# Side-chain replacements in a minibinder against elongation factor P

The target was elongation factor P from the Patescibacteria group, possibly a single domain of it.

Target sequence: MGMISTAQLKKGIYIIFHEEPHMVVDITFVSPGKGSAFYRVKLKSLSTGRVVEYTYKSGEKVEEVFVETHEASYSYFDGTNYVFIEPRTFEQYSVPAEIIGSDKVYLKEELLYRIKFYEENPVGVTLPKSIICVVVETENSIKGDTATNAMKNAILDTGAKVLVPLFIKVGDEISISTESGTYLSRK

Starting binder sequence: MRFSDYSEEEQERIGRMVEPALAENIRRYRRWGLSRELIAKIMRVRGMSPERFEAVYERVARE

Co-folded model of the target and the binder:
């Protein structure tokens, strides 16, 4: 790819920031009338998922990069990498555990995921917005009348601990947000 | 592209490739003390056919 000016920054493109690829997730242009205009951006690291805020002067040069995406099915964890396999070509994509991090609880065998690559290296995995999980353990649902909106702990088939409404029982199928890790609904 | 968009042969190949991981999940759930019925529900939600579940579960139970 190549150098672009700050005027070409927009949500959804990828740039190099501190020698690592980041996605532009938010951008605000500020023109204070006379003097320097600037761009306030939020950048999400593809490797760590952290979002940082940074300010570019108008006219600065920024390196834009290309991020390739491959769709593949999650297969297994080999002790170091989460292994995905494209079912038609058998191409394997090994994603280091560090890149997956806490998102590992959202990896279900035989589900399709989009794996992001920068220069042949995996830099991230796109999760579906929600997944269906099964409750394997939860607290007894005895609360007073004032607990109409109260929540309780539950353990899911993924091993994750989540707060759920009091009416949820072991064996229930529930929808979980992969963005927040929270209960959305009962199936 | 959805998993259901693959041919029956491709779906069977994927199933064989992931079966060791599915068996390990079943072993883990048995160690947690979950009932066969609950384990069957969990594996169905993960996409495992009932026929494949019964075969793998019986194999794991014989270990």

All structures and effects described here were predicted by computation, and none was measured in an experiment.

## Trial 1: R13L + K41R

R13L + K41R left predicted affinity about level with the starting design, which remained the incumbent. In the binder's first helix, Arg13 had rested against target Phe90, whereas the shorter leucine only grazed target Pro87. In the second helix, Arg41 preserved the lysine's hydrogen bond to the backbone of target Gly171 and added some packing there.

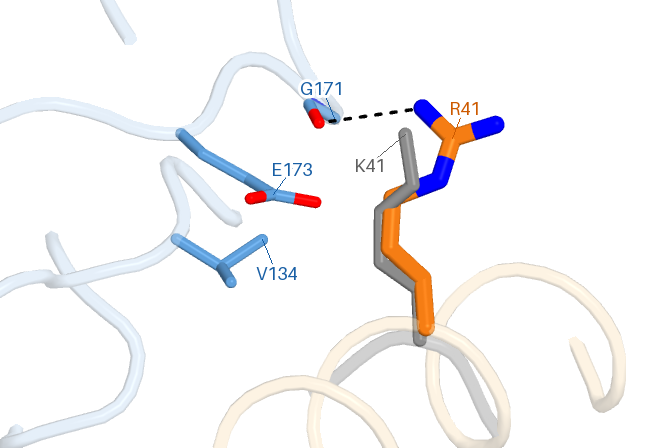
K41R beside target Val134, Gly171 and Glu173, with the old side chain in gray, the new one in orange and target residues in blue. Dashes in these pictures mark polar contacts in a single prediction; a bond that most other predictions lack is treated as absent in the text.

## Trial 2: E10D + Y29H

E10D + Y29H, both in the first helix, ranked worse than the incumbent. Asp10 formed a salt bridge with target Arg88, where glutamate had simply packed. His29 retained the hydrogen bond to the backbone of target Asp157 but lost the tyrosine's packing against that residue. The smaller ring may have cost more than the salt bridge returned, although neither replacement was tested alone.

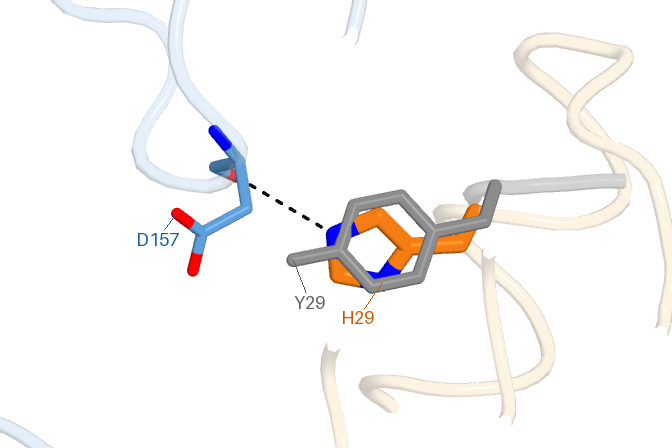
Y29H next to target Asp157.

## Trial 3: L34S + I42Y

With L34S + I42Y, predicted affinity fell sharply, and the binder could not be placed reliably on the target. Binder Leu34, in a loop, had covered target Val136, while Ile42 in the second helix lay against target Val134 and Asp157. Serine offers little hydrophobic surface and tyrosine needs more room, so either could have disrupted the fit over these strand valines.

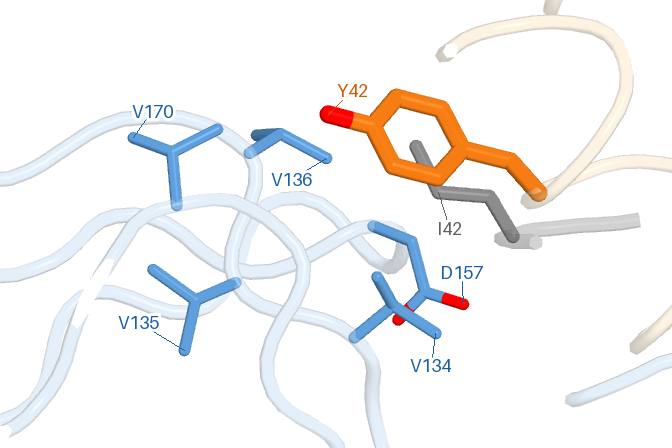
I42Y among target Val134, Val135, Val136, Asp157 and Val170.

## Trial 4: L38V + V45R

The second-helix pair L38V + V45R was predicted to impair binding severely, leaving no trustworthy model of the complex. Binder Leu38 had only skimmed the target around Val134 to Val136, but Val45 had nestled against target Ile132, Val134 and Glu173. A long, charged arginine probably suited this partly hydrophobic site poorly despite the nearby glutamate, though shortening Leu38 may also have mattered.

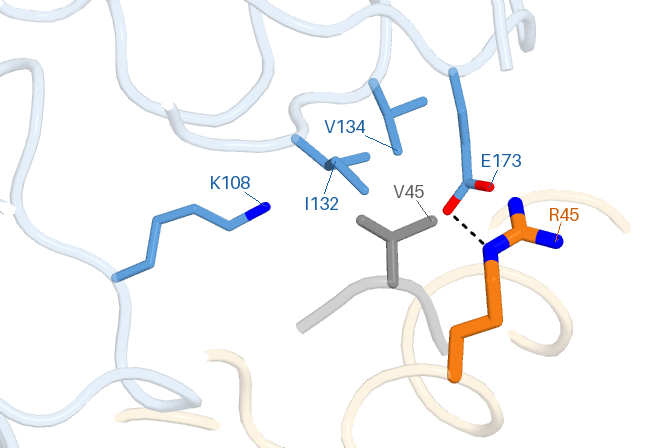
V45R with target Lys108, Ile132, Val134 and Glu173.

## Trial 5: E10F + M17L

Predicted affinity rose with E10F + M17L, and this first-helix variant became the incumbent. Binder Glu10 had leaned on target Arg88, whereas Phe10 spread across target Ser73, Ile85, Pro87 and Phe90. Leu17 kept the methionine's contact with target Ile85 but gave up Phe90. An aromatic ring covering this largely nonpolar patch is a plausible explanation, but the gain belonged to the pair.

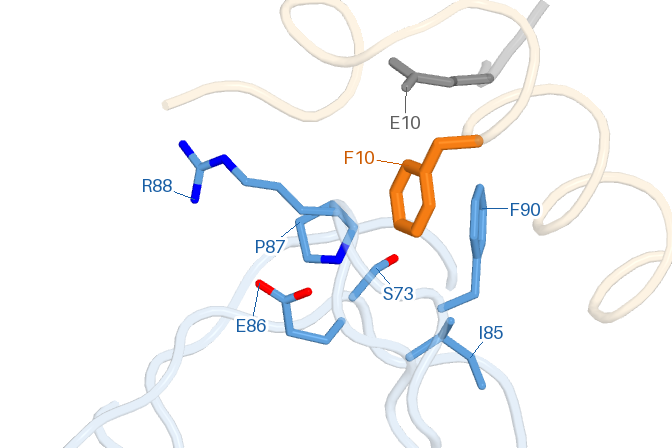
E10F with target Ser73, Ile85, Pro87, Arg88 and Phe90.

## Trial 6: Y6W + R46L

Y6W + R46L ranked far below the incumbent and yielded no dependable bound arrangement. Tyr6, in the binder's opening loop, had hydrogen-bonded to target Glu71 and touched target Pro87 and Leu112. Arg46, in the second helix, had formed salt bridges with target Glu109 and Asp157. Tryptophan lacks the hydroxyl and leucine the charge, so lost polar interactions at either site could account for the result.

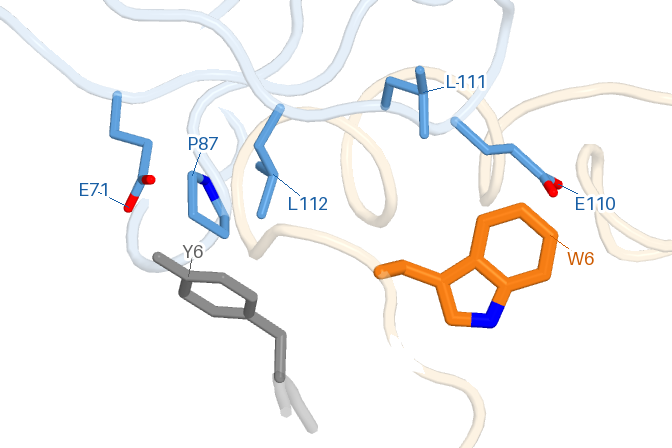
Y6W, with the variant superimposed on the earlier design's pose, near target Glu71, Pro87 and Leu112.

## Trial 7: F3I + F10W

F3I + F10W brought a large fall in predicted affinity. In the binder's opening loop, Ile3 still met target Glu110, as phenylalanine had. Trp10 stayed against target Pro87 and Phe90 but exchanged Ser73 and Ile85 for Arg88. The larger ring may have fitted less well, or position 3 may have needed its aromatic surface; these modest contact changes did not fully explain so large a drop.

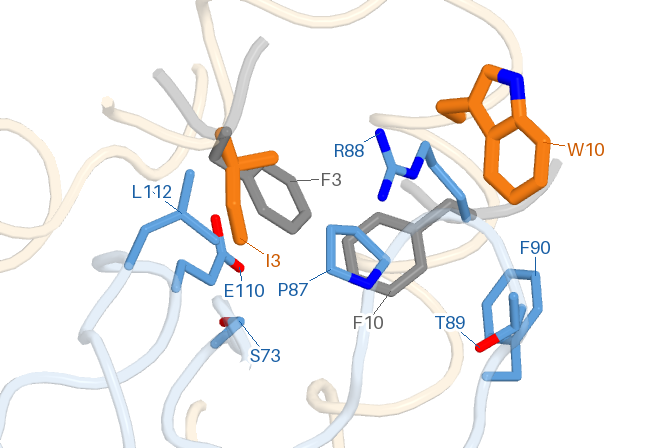
F10W and F3I with target Ser73, Pro87, Arg88, Phe90 and Glu110.

## Trial 8: F10E + L34V

F10E + L34V was predicted to impair binding, so the incumbent kept Phe10 and Leu17. The restored binder Glu10 found no stable partner, abandoning the ring's contacts around target Ile85 and Phe90. Val34, shorter than leucine, scarcely reached target Val136. Nonpolar coverage thus thinned in separate parts of the interface, which probably contributed to the decline.

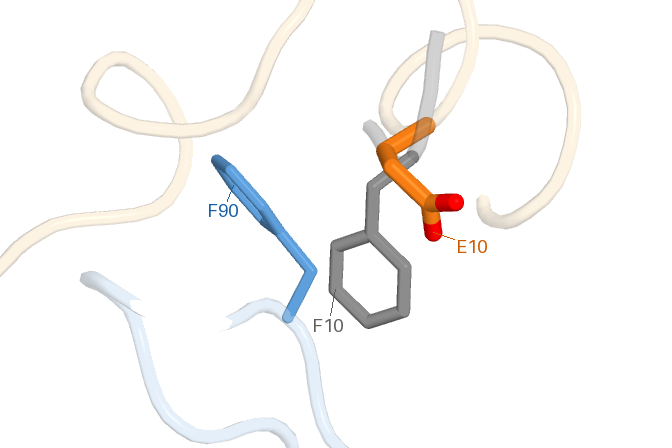
F10E near target Phe90, with the old binder superimposed on the new pose.

## Trial 9: F10E + N25K

F10E + N25K ranked better and became the incumbent, with Leu17 carried along. In the first helix, Lys25 replaced the asparagine's hydrogen bond to target Glu109 with a salt bridge and packing. This time binder Glu10 settled against target Pro87 and formed a salt bridge with Arg88, while binder Tyr6 switched its hydrogen bond from target Glu71 to Glu86.

Because trial 8 also contained F10E, the contrast suggested a benefit from placing lysine beside an acidic target loop. It did not isolate N25K, since the two variants also differed at position 34.

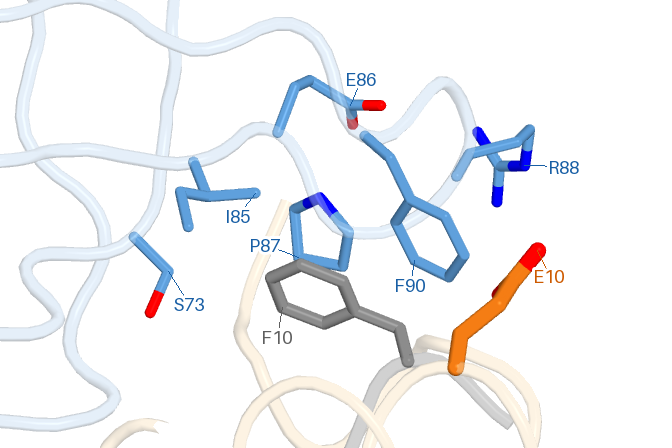
F10E with target Ser73, Ile85, Glu86, Pro87, Arg88 and Phe90.

## Trial 10: Y6R + R46K

Predicted affinity fell steeply with Y6R + R46K. Binder Arg6 held no lasting contact, forfeiting the tyrosine's hydrogen bond to target Glu86 and its packing with Pro87, Arg88 and Leu112. Lys46 paired with target Glu109 and Asp157 but lost the arginine's hydrogen bond to the backbone of target Leu107. The binder also shifted, and its Phe3 came away from the target. With the charge at position 46 preserved, losing Tyr6 seemed the likelier cause.

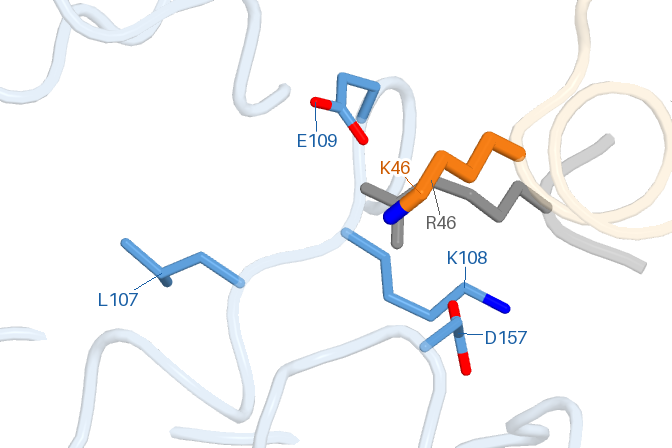
R46K beside target Leu107, Lys108, Glu109 and Asp157.

## Trial 11: K25V + K41W

K25V + K41W was predicted to impair binding greatly, and no credible placement emerged. Valine could not reproduce the salt bridge from binder Lys25 to target Glu109. Binder Lys41 had lain along target Val134 and hydrogen-bonded to the backbone of Gly171, a reach that a bulky, rigid tryptophan might not manage. Either replacement could have been responsible.

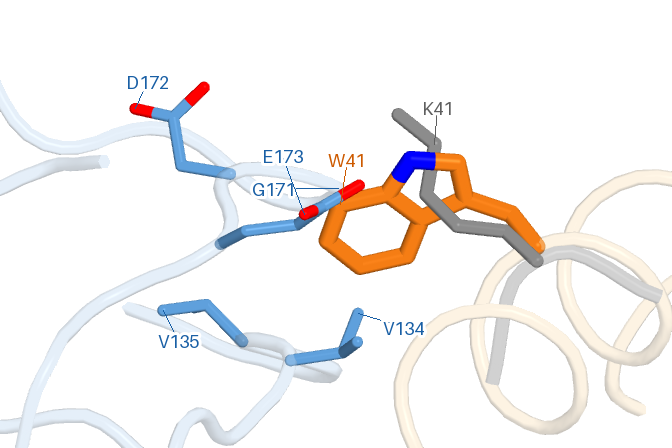
K41W, with the variant overlaid on the earlier design's pose, near target Val134, Gly171 and Glu173.

## Trial 12: L22Q + K25A

The first-helix variant L22Q + K25A ranked worse than the incumbent. Gln22 maintained the leucine's contact with target Glu109 and added a hydrogen bond to target Glu110. Ala25, however, hardly reached Glu109, and the salt bridge disappeared. The new hydrogen bond apparently did not compensate, consistent with a useful role for positive charge at binder position 25.

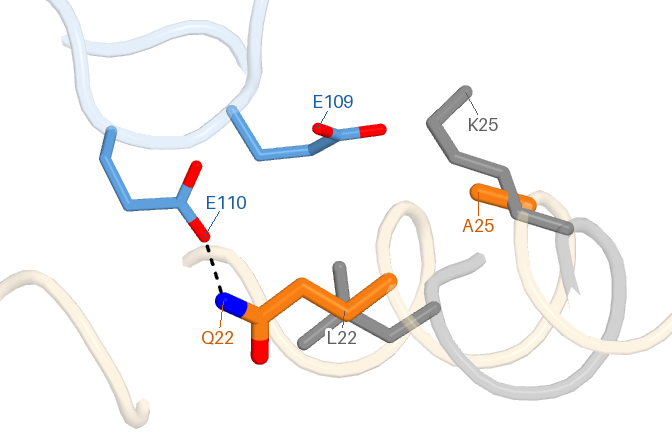
L22Q and K25A next to target Glu109 and Glu110.

## Trial 13: E10Y + I42M

With E10Y + I42M, predicted affinity fell far below the incumbent's. Binder Tyr10 gave up the salt bridge to target Arg88 but hydrogen-bonded to target Ser73 and the Ile85 backbone, and packed broadly around Pro87 and Phe90. Met42 kept the isoleucine's partners and added target Val136. These richer contacts did not explain the outcome. Possible costs included exchanging a branched side chain for a flexible one and the loss of binder Tyr6's hydrogen bond to target Glu86.

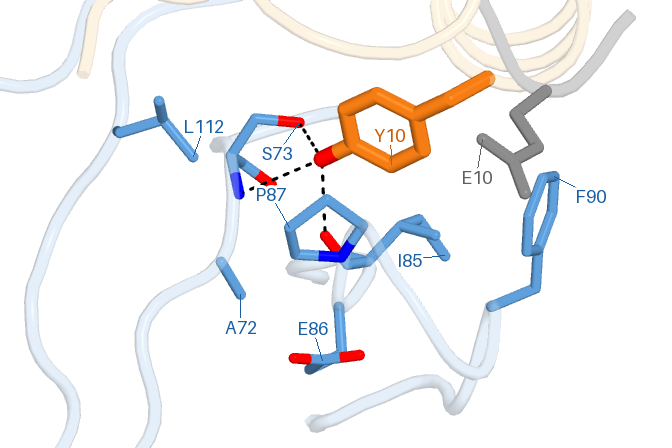
E10Y among target Ser73, Ile85, Glu86, Pro87 and Phe90.

## Trial 14: Y29W + L34V

Y29W + L34V ranked much worse than the incumbent. Binder Trp29 still lay against target Asp157 but no longer hydrogen-bonded to its backbone, and Val34 again only brushed target Val136. Together with trial 2, this suggested that tyrosine suited position 29 by supplying both the bond that histidine kept and the packing that tryptophan kept. The shorter side chain at position 34 may have shared the blame.

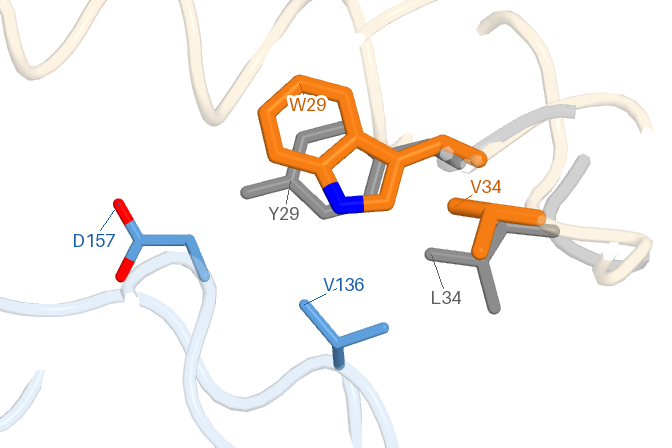
Y29W and L34V beside target Val136 and Asp157.

## Trial 15: R2Y + R46Y

R2Y + R46Y was predicted to impair binding heavily. Position 2, in the binder's opening loop, made only glancing contact with target Leu112 before and after. Tyr46 rested on target Lys108 and hydrogen-bonded to Asp157, but lost the salt bridge to target Glu109 and the bond to the Leu107 backbone. Removing a positive charge from this acidic site was the more likely cause.

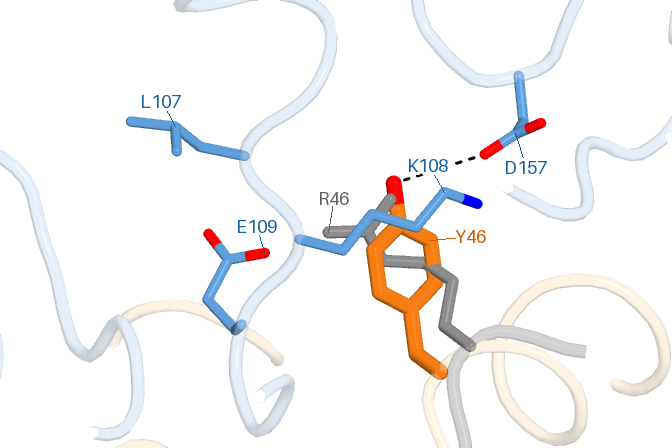
R46Y with target Leu107, Lys108, Glu109 and Asp157.

## The resulting design: M17L + N25K

The best design overall was the incumbent from trial 9, which ranked better than the start and had a confidently predicted interface. Position 10 had returned to glutamate, leaving M17L + N25K as the net change. Leu17 was never tested alone and was not among the final interface contacts.

Final binder sequence: MRFSDYSEEEQERIGRLVEPALAEKIRRYRRWGLSRELIAKIMRVRGMSPERFEAVYERVARE

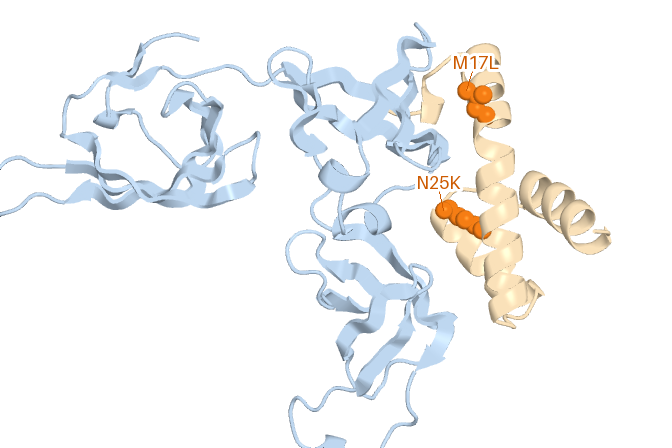
The whole final complex, with the target in pale blue, the binder in pale orange and the side chains that differ from the start as orange spheres.

## What the predictions favored

Because replacements came in pairs, preferences at single positions are inferences. Around the target's acidic Glu109 and Glu110, the predictions favored long, positively charged binder side chains: Lys25, Arg46 and the unvaried Arg52. Over target Ile132, Val134 and Val136, they favored closely fitting aliphatic residues, namely binder Leu34, Ile42 and Val45, with lysine or arginine at position 41 reaching the backbone of target Gly171.

Binder Tyr6 and Tyr29 each combined ring packing with a hydrogen bond, while Phe3 added aromatic contact near target Pro87. Position 10 accepted phenylalanine or glutamate, depending on the accompanying replacements.

The predictions argued against removing positive charge at binder positions 25 and 46, shortening Leu34, replacing Phe3, Tyr6 or Tyr29, enlarging Ile42 or Val45, and introducing tryptophan at 10 or 41 or tyrosine at 10. Additional contacts alone did not reliably signal higher predicted affinity.